# Reading an antibody interface with a bacterial SET domain

One leucine on a strand of the target lies within reach of every heavy-chain CDR loop of the starting antibody Fv. The target is a bacterial SET domain-containing protein-lysine N-methyltransferase, and the site extends from this leucine to nearby loops and short helices.

Target sequence: MLHIPSLYIAPSPLGGRGVFTSEPLEEGSIIEISPVIVLPAKDLPAIHRTYLHDYYFLWEDGQCAIALGYGSLYNHAEHPVAEYGMDYADQSISFYCIRAIEAGEEITINYIAGGNEKGEIWFEPR

Starting Fv: VH: QVQLQESGPGLVKPSQTLSLTCSFSGFSISAPNTIVGWIRQPSGKGLEWLAYILFSGGKEYNPSLKSRLTISKDTSKNQVSLKITSVTAADTAVYFCARAFKYRILYWGQGTLVTVSS VL: DIQMTQSTSSLSASVGDRVTITCRASQRISNRLAWYQQKPGKAVKLLIYYASRLASGVPSRFSGSGSGTDYTLTISSLQQEDFATYFCQQYYDLQVTFGQGTKLEIK

Predicted structure:
Amino acid sequence: MLHIPSLYIAPSPLGGRGVFTSEPLEEGSIIEISPVIVLPAKDLPAIHRTYLHDYYFLWEDGQCAIALGYGSLYNHAEHPVAEYGMDYADQSISFYCIRAIEAGEEITINYIAGGNEKGEIWFEPR
Amino acid sequence: QVQLQESGPGLVKPSQTLSLTCSFSGFSISAPNTIVGWIRQPSGKGLEWLAYILFSGGKEYNPSLKSRLTISKDTSKNQVSLKITSVTAADTAVYFCARAFKYRILYWGQGTLVTVSS
Amino acid sequence: DIQMTQSTSSLSASVGDRVTITCRASQRISNRLAWYQQKPGKAVKLLIYYASRLASGVPSRFSGSGSGTDYTLTISSLQQEDFATYFCQQYYDLQVTFGQGTKLEIK
């Protein structure tokens, strides 16, 4: 489990706080591998009605998961700079750049379009 | 560009099985947090959810209709299908497929009218 | 189940009018409310989510407000293309439910 040392939390124009990078990041680079707390399916109705409504990830078999580290804190954008992938065996979520990210830029994902279910990097090399 | 497109028979006779297919472009139905399902609207009436399937394969059915419904997905074709057995005139409706993120907001297709008539 | 009620099933209005459509939940839903626009033969379009946030590509004449159990969709200056059916949806509960819709017609 790792995250890059340049990550920091700051107020976000998207609302609340966001996750940012103090240094530029290259397309395809790993931002974070977040371990998750996996909750059984019976807990999902309760979690859905709490503040965790906006933070949980769906997991396998009707379960949900809370990502640790920065993993539950990345904000949504329609045109994101990052994507994520699930590793159900290792109980982790990988976050990675889908384009170059500038220093001071907020790291965003598109929760509505989903991520890479395999947790693999599949960008074409440059 | 995310798009959902329903395909259905238009006309079905009573007691037969109604089969519907939804094709998706611009995203994978196996993408994390994705839920795909079916909602219908009888003429001049409200919306009624029917069934949905999670990216991980889990399925949920409207309890009042559960015995007649089967939802399935074909990940190789990026399609989700619904079957409704033993149809009657009460099943005449516009049928929508829809996609949700984590049981939240919905993105809809254009709908397909199915008429159940002798 | 959380019941969503739109007390007005039909409204008549003219181009340029300010229109307000209401939606009431049977319990508090913590602003987990969306508004949709439905036209025959077209995909249902998301207008508002989280009670007041405008969806991408939606004109600024649309706005949402409310809290607790009472929510409102407002069209500040009605355009010809806005004649449609509008319905609300709660997503506070795992089992989403819908209002029955309000049809906005040309006067």

All structures and effects on binding described here are computed predictions, and none comes from a laboratory measurement. Binder residues carry H: for the heavy chain or L: for the light chain, while target residues have no prefix. Numbering is sequential along each chain and follows no antibody scheme. Each trial mutates the parent, meaning the best design so far, and is compared with it.

## 1. L:Y92P

L:Y92P brings a large predicted loss. In the parent, this CDR-L3 tyrosine rests against R49 on a target helix; with proline, the complex cannot be placed reliably. Proline removes the aromatic surface and constrains the backbone, so it may distort the loop.

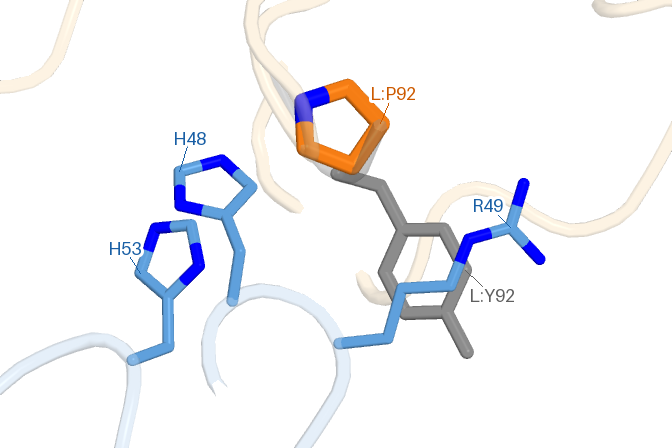
L:Y92P laid onto the parent's pose near H48, R49 and H53, with the old side chain gray, the new one orange and target residues blue. Only one of the repeated predictions is pictured each time, with dashes for its possible hydrogen bonds; the description keeps to bonds found in a majority of the models.

## 2. H:F101R/L:R53L

The calculation strongly disfavors H:F101R/L:R53L. H:F101 in CDR-H3 lies against Y111 and I112, whereas L:R53 in CDR-L2 only grazes L14. The variant has no dependable binding geometry. Putting a charge into a hydrophobic contact is a plausible cause, although the two mutations are not separated.

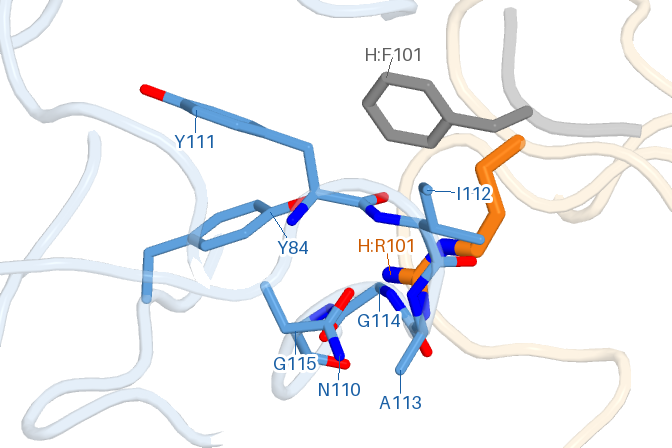
H:F101R superimposed on the parent's pose beside Y84, Y111 and I112.

## 3. H:S30T/L:L94R

H:S30T/L:L94R is expected to hurt badly. H:S30 in CDR-H1 merely brushes E117, but L:L94 in CDR-L3 nestles against L44, P45 and H48. The mutated complex is too uncertain to interpret. Arginine seems a poor match for that largely nonpolar patch, though the threonine may contribute.

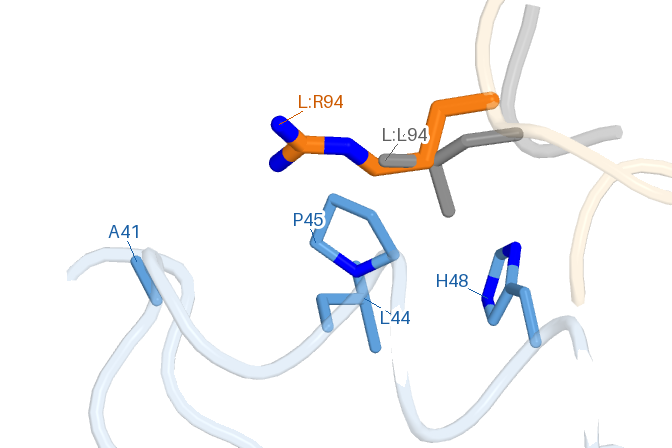
L:L94R with target residues A41, L44, P45 and H48.

## 4. L:D93Q

L:D93Q is predicted to be very harmful. The parent's CDR-L3 aspartate forms a salt bridge with R49, and the variant finds no convincing orientation. Glutamine can form hydrogen bonds but is longer and neutral, which suggests that a well-placed negative charge matters here.

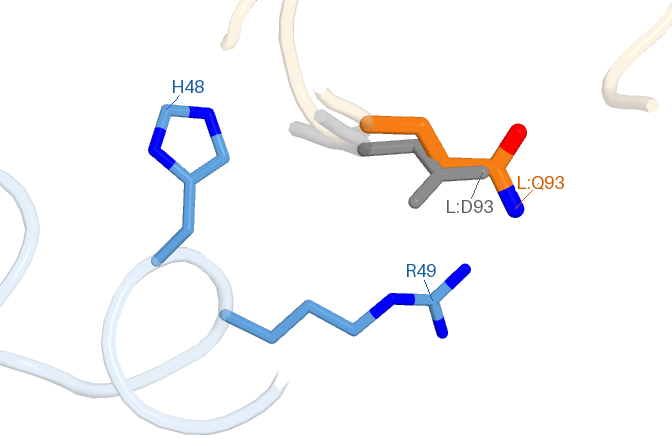
L:D93Q overlaid on the parent's pose next to H48 and R49.

## 5. L:L94H

A large predicted loss follows from L:L94H alone. The leucine's fit against L44, P45 and H48 gives way to an unreliable model of the complex. This position is therefore sensitive in its own right, probably because the patch suits an aliphatic side chain better than a polar one.

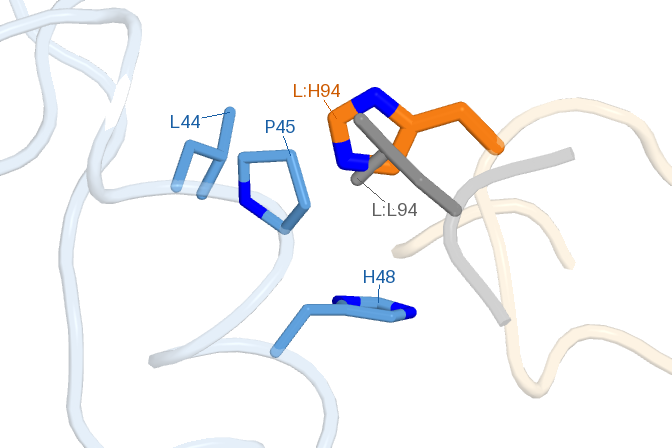
L:L94H laid onto the parent's pose at L44, P45 and H48.

## 6. H:N33Q/L:R32Y

H:N33Q/L:R32Y is heavily disfavored by the calculation. In CDR-H1, H:N33 hydrogen-bonds to Y84 and the backbone of L58, the strand leucine. In CDR-L1, L:R32 leans on H53 and forms a salt bridge with D54. No trustworthy arrangement emerges for the variant, and this trial alone cannot assign the blame.

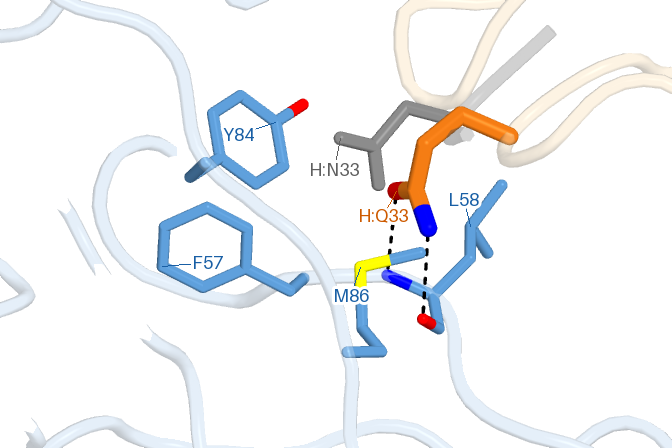
H:N33Q in the double mutant, with F57, L58, Y84 and M86.

## 7. H:N33Q

By itself, H:N33Q gives a large predicted gain and becomes the parent. Glutamine gives up the hydrogen bond to Y84 but keeps the one to the L58 backbone, and its longer side chain settles against F57 and L58. Nearby, H:F55 gains contact with M86 while H:P32 loses N116.

Extra packing around a preserved backbone bond is the likely benefit. The comparison also identifies L:R32Y as the damaging mutation in trial 6, at least alongside this glutamine.

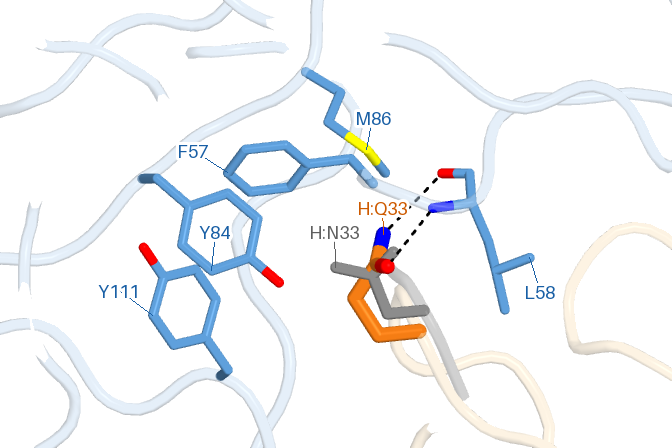
H:N33Q among F57, L58, Y84, M86 and Y111.

## 8. H:R99E/L:Y50E

H:R99E/L:Y50E is expected to help, and both mutations are carried forward. In CDR-H3, H:R99E trades a hydrogen bond to the I112 backbone for a salt bridge with K118. In CDR-L2, a tyrosine that skims D54 becomes a glutamate that hydrogen-bonds to H53, although it sits near the like charges of D54 and E124.

The pose shifts: H:A31 meets A113, H:P32 meets Y84 and H:L54 meets L58, while H:P32 leaves G115 and L:Y91 leaves H53. The new interactions apparently outweigh the repulsion, but neither mutation can take the credit alone.

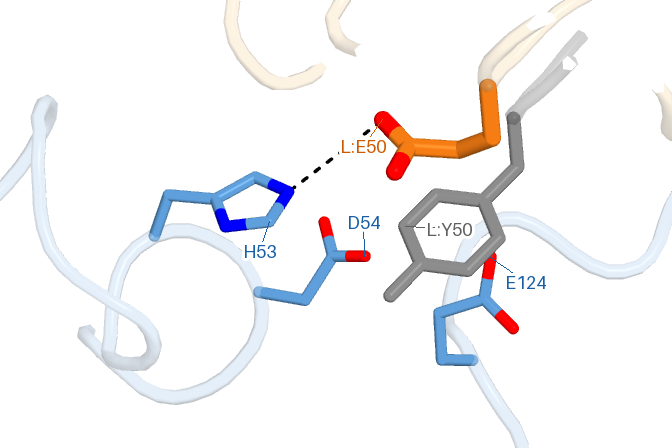
L:Y50E with H53, D54 and E124.

## 9. H:E60Y

The calculation disfavors H:E60Y, so the parent stays. This CDR-H2 glutamate has only marginal contact with L44, and tyrosine is similarly peripheral to L44 and G62. As the binder shifts, H:P32 gains G115 and N116, and L:E50 moves away from E124, but H:A31 loses A113 and H:F101 loses F123. These mixed changes do not clearly explain the result.

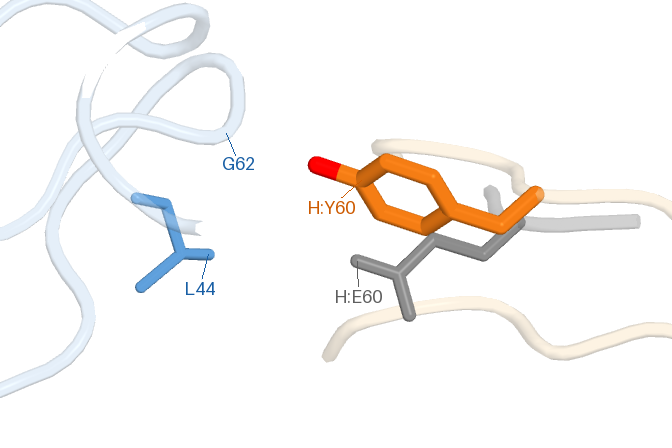
H:E60Y beside L44 and G62.

## 10. H:G58A

H:G58A yields a predicted gain and joins the parent. The CDR-H2 glycine has no consistent target contact, while alanine just reaches D61 and G62. The pose adjusts so that H:F55 meets W59 and H:P32 exchanges Y84 for G115 and E117. H:A31 loses A113, and H:S56 loses a hydrogen bond to the W59 backbone. With so little direct contact, the methyl group may act by restricting the loop's flexibility.

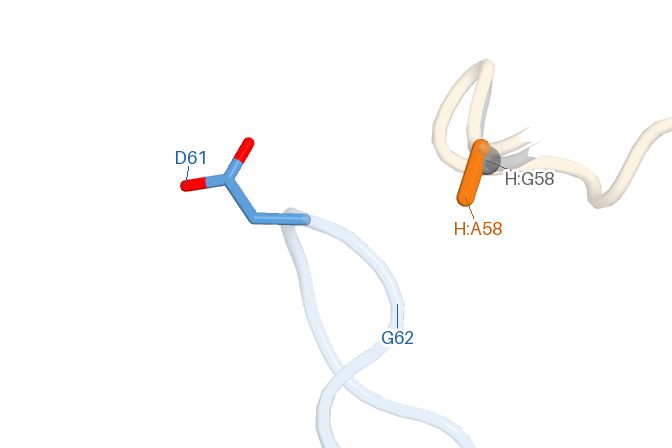
H:G58A next to D61 and G62.

## 11. H:F101L

H:F101L is predicted to be harmful. Leucine retains the contact with I112 but not with Y111. H:K102 also loses its bond to the H53 backbone, and L:E50 its packing against H53. New contacts of H:F27 with I112, H:P32 with Y84 and H:Q33 with Y111 apparently fail to compensate. An aromatic ring seems better able to span Y111 and I112, consistent with trial 2.

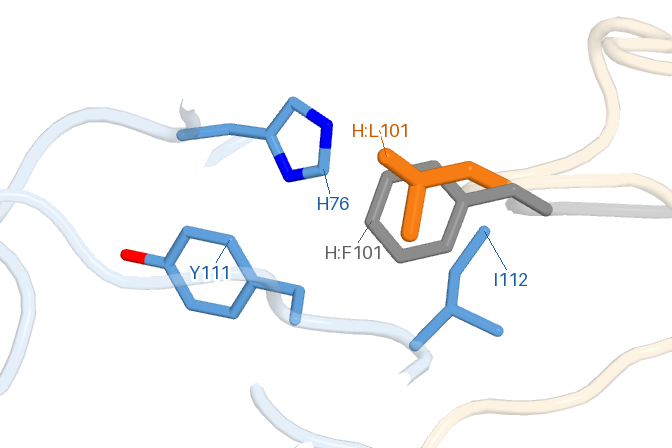
H:F101L with H76, Y111 and I112.

## 12. L:Y92R/L:L94N

For L:Y92R/L:L94N, the predicted loss is large. L:R92 still lies against R49, but now brings positive charges together, and the L:D93 salt bridge disappears. L:N94 only grazes L44 and P45 and no longer covers H48. Farther off, H:P32 loses E117 and H:F55 loses W59. Both repulsion and poorer nonpolar packing could contribute.

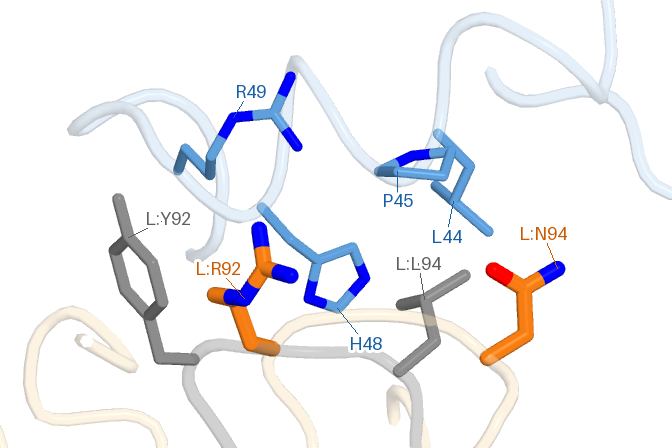
L:Y92R/L:L94N facing L44, P45, H48 and R49.

## 13. H:R104K

H:R104K is predicted to be harmless, but offers no advantage and is not kept. The CDR-H3 arginine forms a salt bridge with D54, whereas lysine lightly touches I121 and W122. In the shifted pose, L:Y49 contacts W122 and bonds to its backbone, and H:F101 reaches F123. These additions may offset the missing bridge and the packing lost by H:P32 at G115 and E117 and by L:E50 at H53.

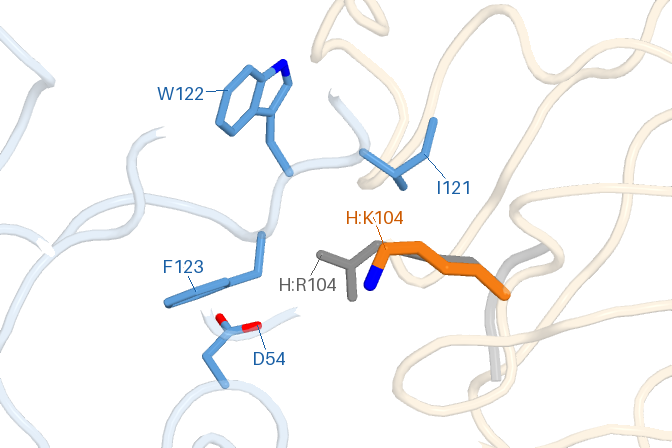
H:R104K with D54, I121, W122 and F123.

## 14. H:K102W/H:R104H

H:K102W/H:R104H is expected to hurt severely. In CDR-H3, H:K102 hydrogen-bonds to the backbones of H53, D54 and Y56. Tryptophan lies against D54, Y56 and Y111, but preserves only the bond to Y56. Histidine gives up the D54 salt bridge without finding a stable partner, and L:E50 loses its packing against H53. Lysine's ammonium group probably suits the clustered backbone carbonyls better than a bulky ring does, though neither mutation is tested alone.

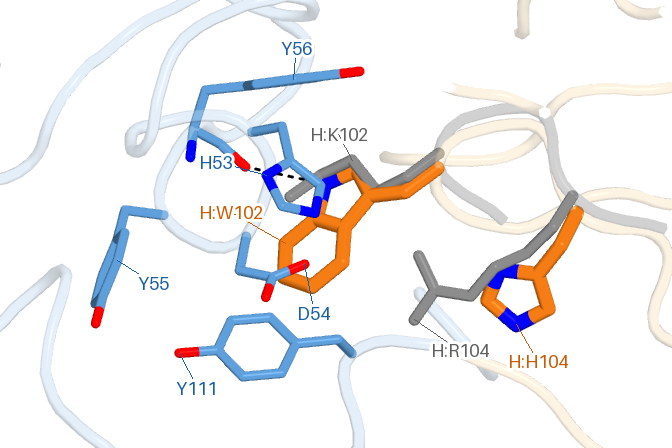
H:K102W/H:R104H near H53, D54, Y55, Y56 and Y111.

## 15. H:F55V

The calculation is essentially indifferent to H:F55V, and the parent keeps phenylalanine. This CDR-H2 ring covers L58 and W59; valine reaches only L58. The binder shifts, with H:P32 trading G115 and E117 for Y84, and L:E50 losing its packing against H53. Meanwhile, H:R104 bonds to the W122 backbone and H:L106 meets I121. A smaller hydrophobic residue may suffice as long as L58 stays covered.

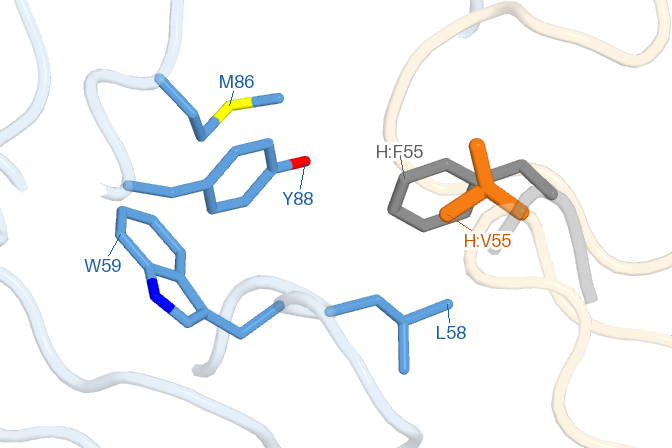
H:F55V with L58, W59, M86 and Y88.

## 16. H:Q33V/L:R32N

H:Q33V/L:R32N produces a large predicted loss. In the parent, H:Q33 engages F57 and L58, while L:R32 rests on H53 and hydrogen-bonds to it and to the T50 backbone. The variant's placement is uncertain. Valine's side chain cannot bond to the L58 backbone, and asparagine lacks arginine's reach and charge, so either could be responsible.

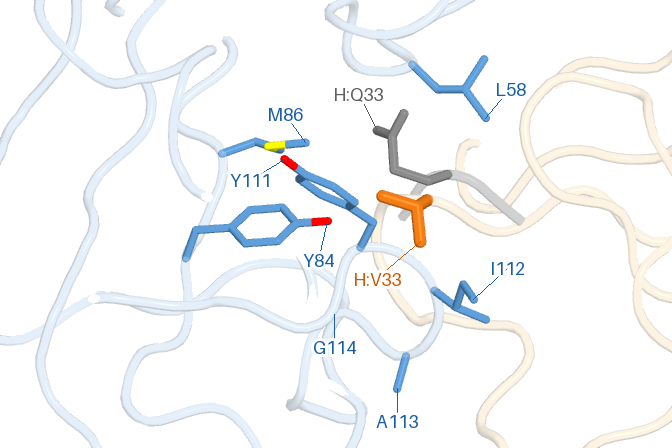
H:Q33V amid L58, Y84, M86, Y111 and I112.

## 17. L:Y92I

L:Y92I is expected neither to help nor to hurt, and is not retained. Isoleucine sits against R49 as tyrosine does, although L:E50 loses its packing against H53. An aromatic ring thus appears unnecessary here, which supports the idea that proline troubles the backbone and arginine brings an unsuitable charge.

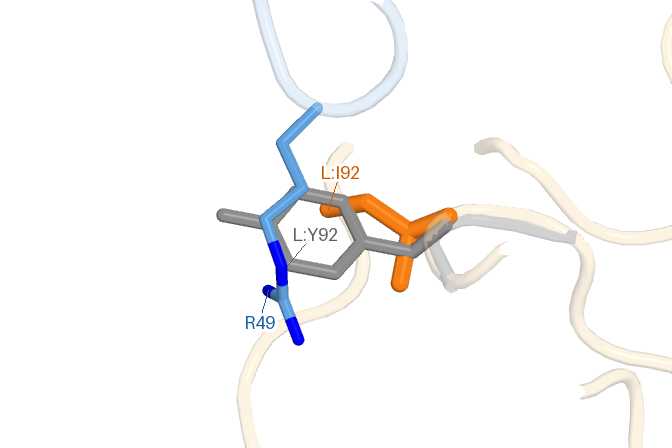
L:Y92I beside R49.

## What this target wants from a binder

The best design is the parent established in trial 10, carrying H:N33Q/H:G58A/H:R99E/L:Y50E. The calculation strongly favors it over the start and models its interface with confidence.

Final Fv: VH: QVQLQESGPGLVKPSQTLSLTCSFSGFSISAPQTIVGWIRQPSGKGLEWLAYILFSGAKEYNPSLKSRLTISKDTSKNQVSLKITSVTAADTAVYFCAEAFKYRILYWGQGTLVTVSS VL: DIQMTQSTSSLSASVGDRVTITCRASQRISNRLAWYQQKPGKAVKLLIYEASRLASGVPSRFSGSGSGTDYTLTISSLQQEDFATYFCQQYYDLQVTFGQGTKLEIK

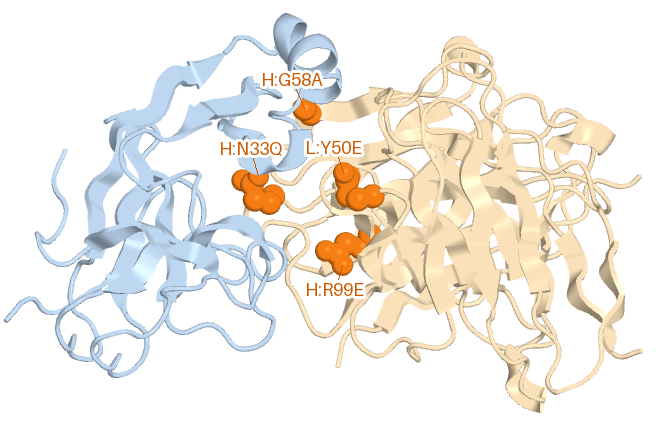
The final complex, with the target pale blue, the binder pale orange and side chains that differ from the start as orange spheres.

Around L58, the predictions favor nonpolar cover combined with a backbone hydrogen bond. H:Q33 supplies both, supported by H:I35, H:L54 and H:F55, the last of which tolerates valine. H:P32 covers M86 and the loop from G114 to E117. At Y111 and I112, aromatic H:F101 is preferred to leucine, and at the rim H:A58 is preferred to glycine.

Around H53 and D54, the favored designs use long polar side chains, notably H:K102 and L:R32, while H:R104 can give way to lysine. H:E99 and L:E50 are favored as a pair, although the K118 salt bridge is not among the final design's modelled contacts.

From L44 to R49, the predictions favor aliphatic L:L94, acidic L:D93 and an uncharged packing residue such as L:Y92 or L:I92. They argue against proline or positive charge facing R49, polar replacements for L:L94, tyrosine in place of L:R32 or H:E60, and combinations that sacrifice the backbone hydrogen bonds made by H:Q33 or H:K102.